# Covering an oily ridge on a PAS domain

How does a small protein cover an exposed hydrophobic ridge while accommodating the charges and backbone groups around it? That is the problem posed by our target, a PAS domain S-box protein from Methanomicrobiales. Every structure here is computed rather than measured, as is every verdict on whether binding rises, falls or holds.

The target sequence: MKPKMEGYCEEIINFLPDATFVIDLDGKVIAWNHALENITGVTASQMLGKGNYAYAIPFYGERKPMLSNLILLPDEEIEKRYNHINRDGDTLVVDIFIPSFGKDGTYFWAKASPLYDPGGNVVGAIETIRDITDRVKAENEIKKNCSTFGGDY

The starting binder, a three-helix miniprotein: MLTKEELKEWIKLLRELYEQRKESPGSGEAVEEVFDELIEFLEAVANNPEYQAMLKLLFKILKSYFR

Computed backbone of the complex, before any changes:
């Protein structure tokens, strides 16, 4: 038995700089990295193997589809029900504000991509999430200052 | 079993992660140590049948992360 192998698997997932989770075709979590543990307060051991949109609960307080679920739907379904979400090639990207996350709400950027097998078939999805609240606040501060005559600050 | 070309791409993707992580403030030396350990691990187990399912899954994850 080699504890090192399991440790290196986790180390590779945790080498990803962004908060990241991965689901299989059944919507079950097969990876949940440390950056995502930090954002949500939910450990990998609590989330791995969970399905039924459990990974949405830390963000929304309820079970609901996330980008990783949507990317597994047929394109026409996505276009009908979720036409507000940006598509960039085979990925889905969104900026979203979640008022109930954190003290004053949190702005997130999220991206989902399919996992492909060697034959080009989709076998799951990866979702990457960034807290962009500081960037949004900084952008708002720049807009405010740029519209102010006199260059205060 | 990972091919020679898959191993090269694996190493390329890990290097790209290293470069992204290295640009973050206050992380350079620790990130390099982790990167070196991951490269050594990958090279040591690339032809080990026991590791192939894990390596292929992690490879899919890395490739999709950069999509």

The binder's first two helices surround the target's Phe15 and reach its Ile12. The third runs from the target's Met5 to a patch of sheet around Leu115 and Ile126. At each step we mutate the parent sequence, meaning the best binder so far, and compare the result against it.

## The third helix and its neighbours

Tyr51→Met + Ile61→Met is predicted to be a major setback for binding. In the parent, Tyr51 rests against the target's Met5, while Ile61 fits among its Ile13, Val22 and Leu115. The variant cannot be placed reliably. Flexible methionines may fill these sites less well than a ring and a branched chain, but we cannot separate the two effects.

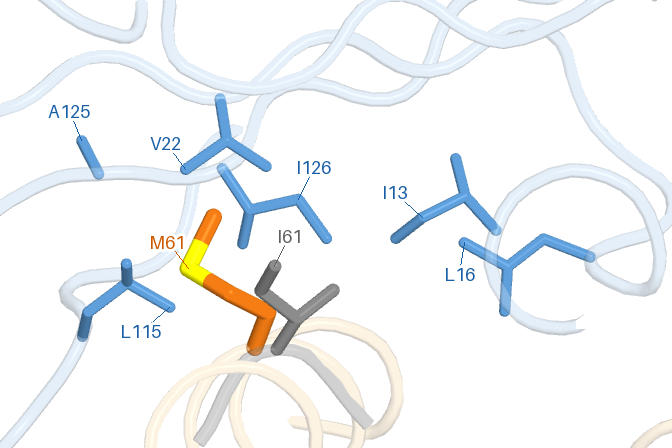
Ile61→Met, overlaid on the parent's pose near the target's Ile13, Val22 and Leu115, with the old side chain gray, the new one orange and target residues blue. These views use one predicted model apiece and draw its polar contacts as dashes; the description keeps to bonds found in a majority of the models.

With Phe41→Tyr + Leu58→Met + Ser64→Asp in place, the binder is predicted to bind worse. Originally, Phe41 meets the target's Tyr8, Leu58 covers its Cys9, Ile12 and Ile13, and Ser64 hydrogen-bonds to its Pro114 backbone. Again the model finds no dependable arrangement. One suspect is the aspartate, which would put a charge beside the target's oily Leu115.

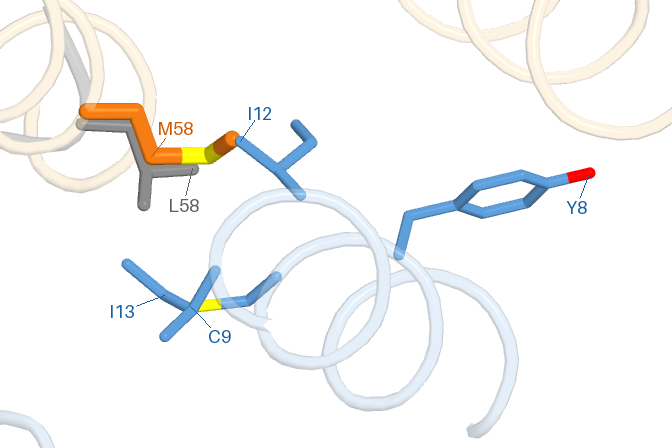
Leu58→Met, overlaid on the parent's pose near the target's Cys9, Ile12 and Ile13.

In silico, the Phe35→Leu + Leu62→Phe + Arg67→Lys variant's affinity declines. Leu35 still touches the target's Phe15, and Lys67 preserves the salt bridge to its Asp90. Phe62 reaches the target's Ile12 and Leu16, where leucine only grazed Leu16. Despite some gains elsewhere, the binder's Leu58 loses Ile12 and its Tyr65 loses Ile126, so the larger ring may be displacing its neighbours.

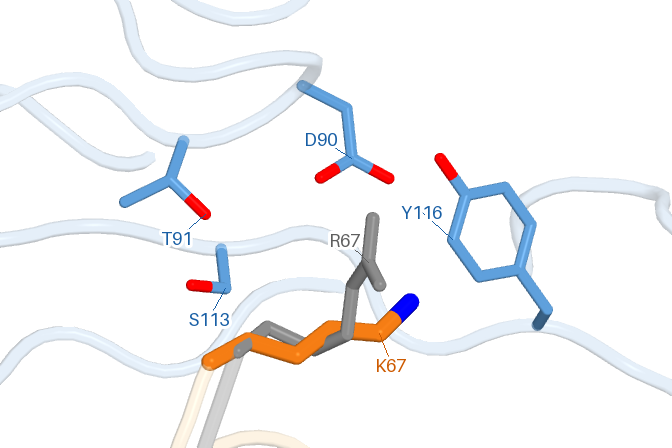
Arg67→Lys beside the target's Asp90, Ser113 and Tyr116.

Following Tyr51→Phe, the modelled complex shows essentially unchanged binding. The ring keeps the target's Met5 and adds its Pro3, so the hydroxyl seems dispensable. A tie does not replace the parent, and we still have the starting sequence.

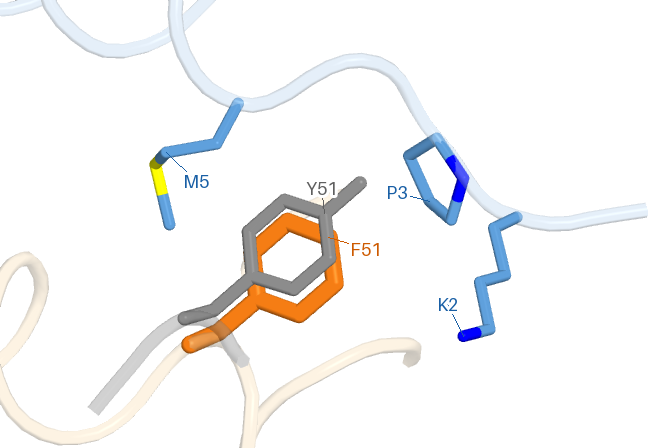
Tyr51→Phe near the target's Pro3 and Met5.

Arg21→Phe + Lys60→Asn + Tyr65→His on the target: a probable severe impairment, with no trustworthy model of the complex. In the parent, Arg21 hydrogen-bonds to the backbone of the target's Phe15, and Lys60 lies along its Tyr116 and Asp117. Tyr65 covers the target's Leu16, Pro17 and Ile126 while hydrogen-bonding to Asp18. Disturbing all these combinations of polar and nonpolar contact at once may be too much.

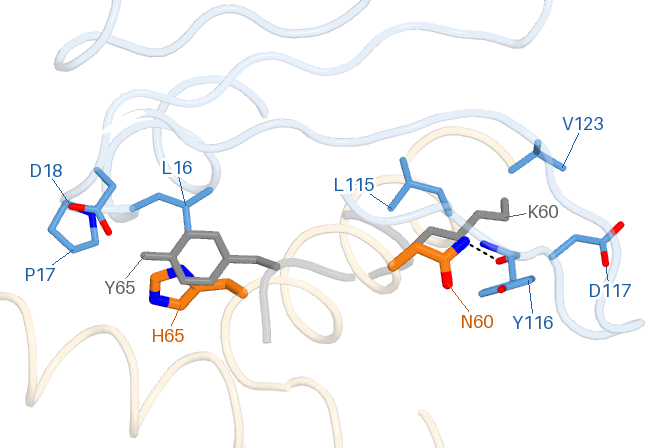
Tyr65→His and Lys60→Asn near the target's Leu16, Asp18, Tyr116 and Asp117.

Leu62→Pro is likely a large setback, and the binder no longer settles into a credible position. Since leucine only brushes the target's Leu16, lost contact explains little. Proline lacks the amide hydrogen that a helix needs, so it probably distorts the helix carrying the binder's Ile61 and Tyr65.

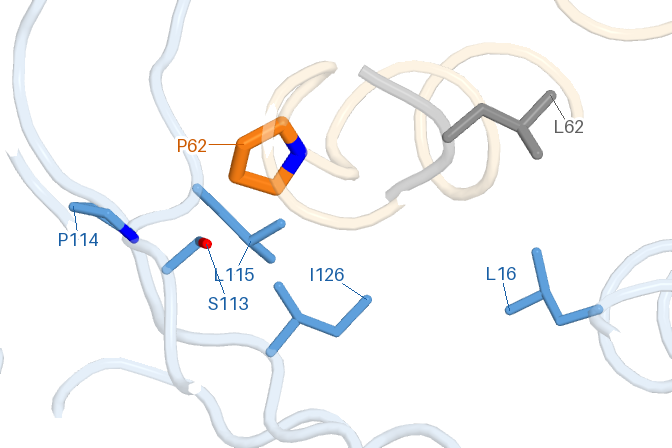
Leu62→Pro, overlaid on the parent's pose near the target's Leu16, Leu115 and Ile126.

## Around the target's Phe15 and Ile12

With Arg21→Phe + Glu37→Tyr, the binder is expected to bind less well. Tyr37 removes a negative charge near the target's Glu11 and contacts both Glu11 and Tyr8, which looks helpful. Phe21 still touches the target's Phe15 and Pro17 but cannot make the backbone hydrogen bond, and the binder's Tyr18 and Phe35 slip off Phe15. Both variants carrying Phe21 fare poorly, which suggests, without proving, that the arginine matters.

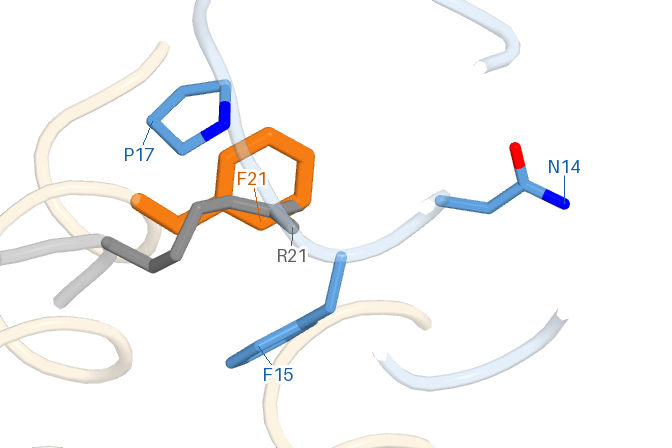
Arg21→Phe beside the target's Asn14, Phe15 and Pro17.

For Leu58→Ile + Leu62→Asn, computed affinity falls sharply, and no convincing complex emerges. Isoleucine reshapes the contact with the target's Cys9, Ile12 and Ile13. Asparagine, a poor helix former, brings a polar amide near its Leu16. Either could contribute, though every replacement of Leu62 so far has accompanied a decline.

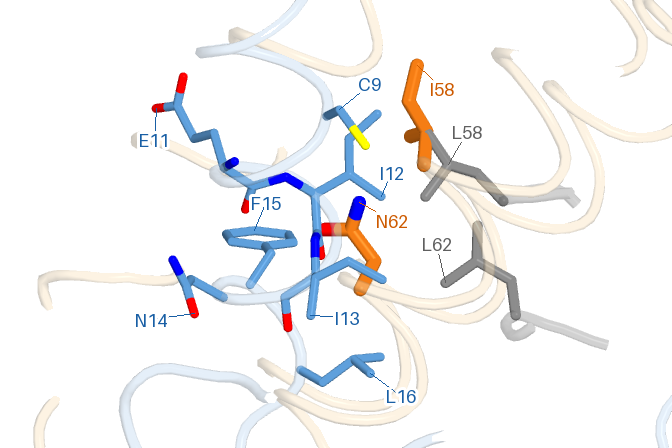
Leu58→Ile and Leu62→Asn, overlaid on the parent's pose near the target's Ile12, Ile13 and Leu16.

After Val31→Leu, the complex is predicted to show impaired binding. Both side chains touch the target's Phe15. Elsewhere, the binder's Leu17 gains the target's Pro17 while Ile61 loses Ile13, so the extra bulk may be shifting how the whole binder sits.

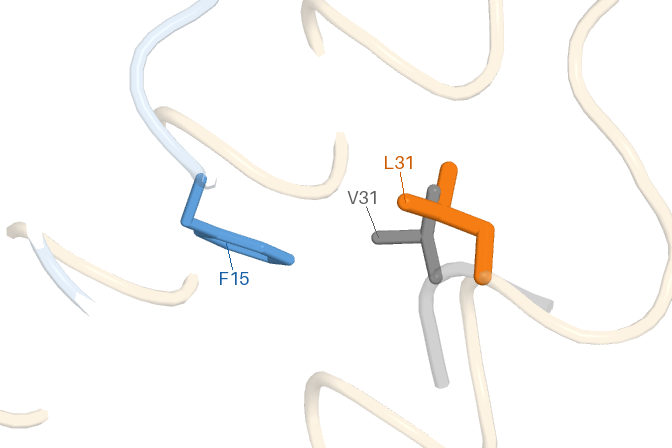
Val31→Leu against the target's Phe15.

## Between the target's sheet and helix

Ser64→Arg + Tyr65→Trp: a heavy predicted loss of binding. The parent has a small serine against the target's Pro114 and Leu115, and a tyrosine hydroxyl bonded to its Asp18. Both replacements are larger, and tryptophan lacks that hydroxyl. Crowding is a reasonable guess, but the variant's placement is too uncertain to check.

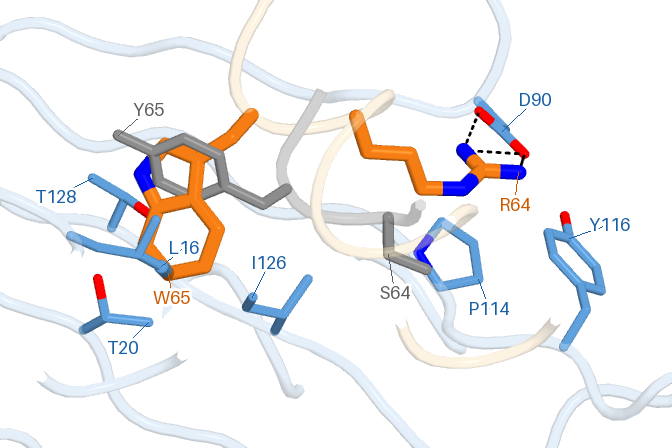
Tyr65→Trp and Ser64→Arg near the target's Leu16, Pro114, Tyr116 and Ile126.

Tyr18→Val + Lys60→Val is likely a setback. Val18 still touches the target's Phe15, but the binder's Phe35 no longer does. Val60 keeps the target's Tyr116 and trades Asp117 for Leu115. Thinner coverage of Phe15 could be responsible, as could valine's modest taste for helices.

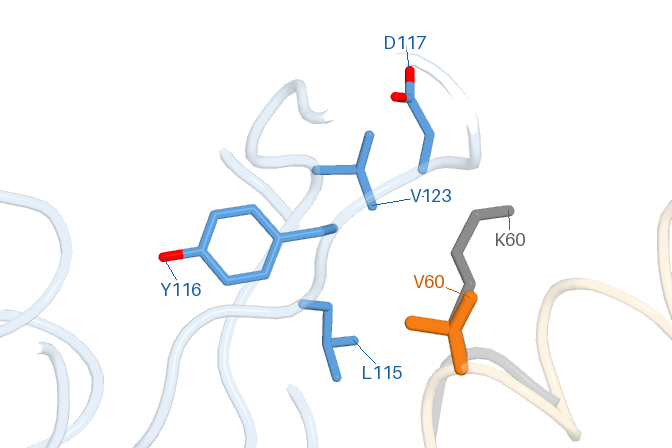
Lys60→Val near the target's Leu115, Tyr116 and Asp117.

With Phe35→Tyr + Ser64→Ala, the binder is expected to bind better. Tyr35 keeps a ring against the target's Phe15. Ala64 gives up the hydrogen bond to the target's Pro114 but nestles against Leu115 and now Ile126, while the binder's Arg67 loses its salt bridge. A small, helix-friendly methyl may suit this spot, consistent with the poor showing of the aspartate and arginine variants. The credit is shared, and both mutations enter the parent sequence.

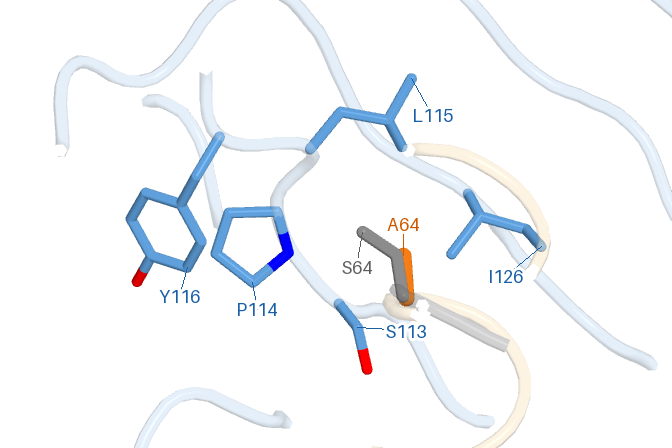
Ser64→Ala near the target's Pro114, Leu115 and Ile126.

## Along the target's N-terminal helix

In silico, Phe41→Ser + Leu57→Gly lowers affinity greatly and leaves the binding mode unresolved. Serine removes the ring that lay against the target's Tyr8. Leu57 only skimmed the target's Ile30 and Leu115, but glycine may loosen the third helix itself.

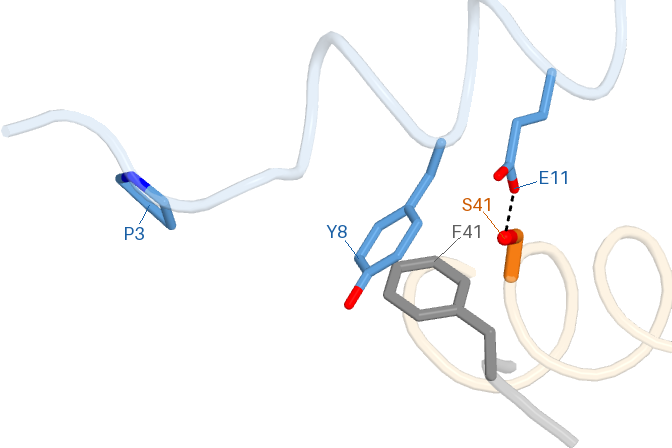
Phe41→Ser near the target's Pro3, Tyr8 and Glu11.

Following Trp10→Phe, the modelled complex shows improved binding, and the mutation is carried forward. Tryptophan presses against the target's Ile12, whereas phenylalanine makes only glancing contact. The contacts do not explain the gain; perhaps the smaller ring fits the binder's own core better.

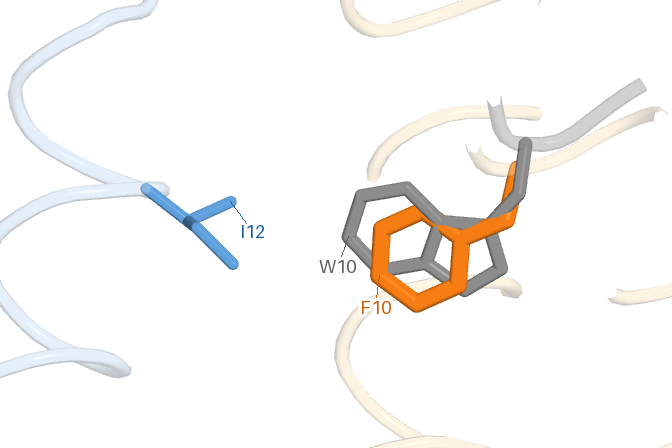
Trp10→Phe beside the target's Ile12.

Tyr18→Asp + Met54→Ser: a steep drop in predicted binding. The binder's new Asp18 still touches the target's Phe15, but offers a charge where a ring used to be. Ser54 keeps the target's Met5 and loses Cys9. Both changes remove hydrophobic cover, the likeliest cause.

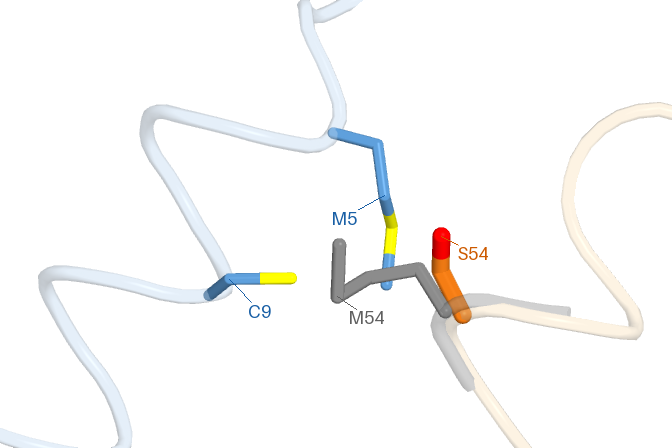
Met54→Ser near the target's Met5 and Cys9.

Gln52→Thr is likely a wash. Neither side chain makes lasting contact with the target. A hydrogen bond that the current parent makes from Tyr51 to the target's Pro3 backbone disappears at no evident cost. We keep glutamine.

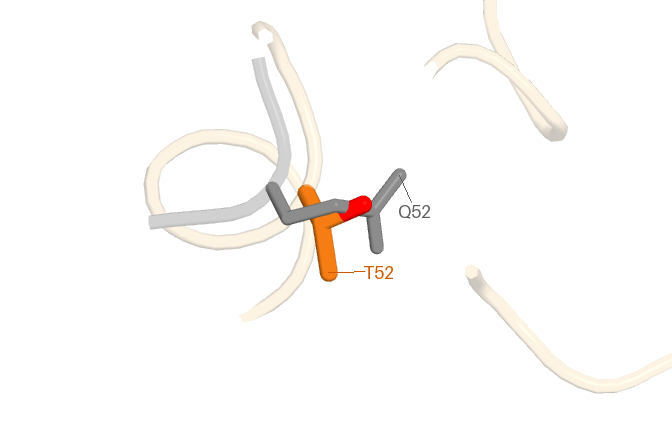
Gln52→Thr, with no target residue close enough to be drawn.

With Leu38→Ala, the binder is predicted to hold the target more weakly. Leucine spans the target's Glu11, Ile12 and Phe15, and alanine holds none of them. The binder's Val34 also loses Glu11, and Tyr51 its bond to Pro3. This single mutation probably leaves a gap over the middle of the ridge.

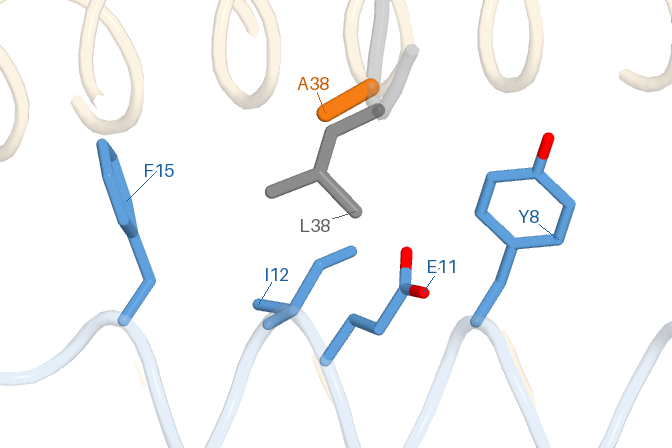
Leu38→Ala near the target's Glu11, Ile12 and Phe15.

For Lys8→Glu + Leu17→Val + Leu58→Thr, computed affinity improves, and all three join the parent. The binder's position 8 stays clear of the target, and Val17 keeps the target's Phe15 and Leu16. Thr58 retains Ile12 but releases Cys9 and Ile13. Meanwhile the binder's Leu62 gains Ile12 and Tyr65 draws closer to the target's Asp18, although some peripheral contacts fade. Smaller side chains may let the helices settle, but no single mutation can claim the gain.

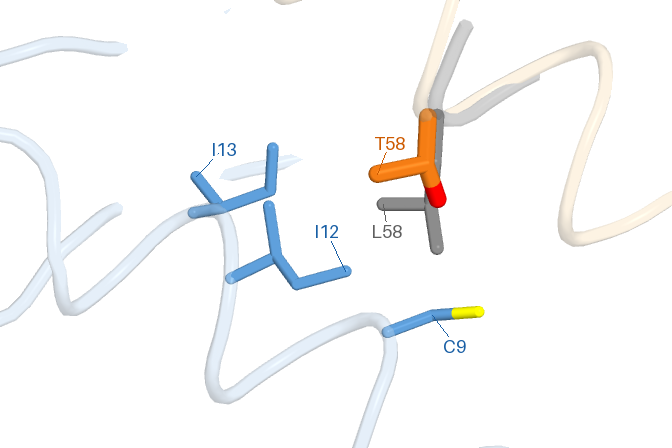
Leu58→Thr near the target's Cys9, Ile12 and Ile13.

## What this target asks for

The best design overall carries Lys8→Glu + Trp10→Phe + Leu17→Val + Phe35→Tyr + Leu58→Thr + Ser64→Ala. It is predicted to bind far better than the start, through a confidently modelled interface in which Arg67 again pairs with the target's Asp90.

Its sequence: MLTKEELEEFIKLLREVYEQRKESPGSGEAVEEVYDELIEFLEAVANNPEYQAMLKLTFKILKAYFR

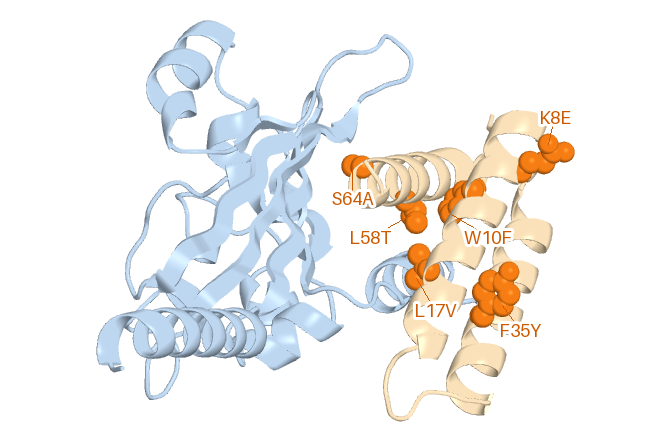
The whole final complex, target pale blue and binder pale orange, with side chains that differ from the start as orange spheres.

The predictions favor a snug, largely nonpolar cradle for the target's Phe15 and Ile12. On the binder, that means leucine at 38, valine at 31 and phenylalanine at 10. Less certainly, since the evidence comes from combined mutations, it means rings at 18 and 35 and compact residues at 17 and 58. Phe41, Met54 and a ring at 51 cover the start of the target's helix.

Toward the sheet, the favored binder has Ile61, a small Ala64 and Leu62 alongside. Arg21 and Tyr65 pair surface contact with hydrogen bonds to the target's Phe15 backbone and Asp18, respectively.

The predictions argue against proline or glycine in the third helix, charge against the oily patches, extra bulk at 31 or 64, and a cavity at 38. On this target, a well-fitting side chain appears to count for more than one that simply touches more.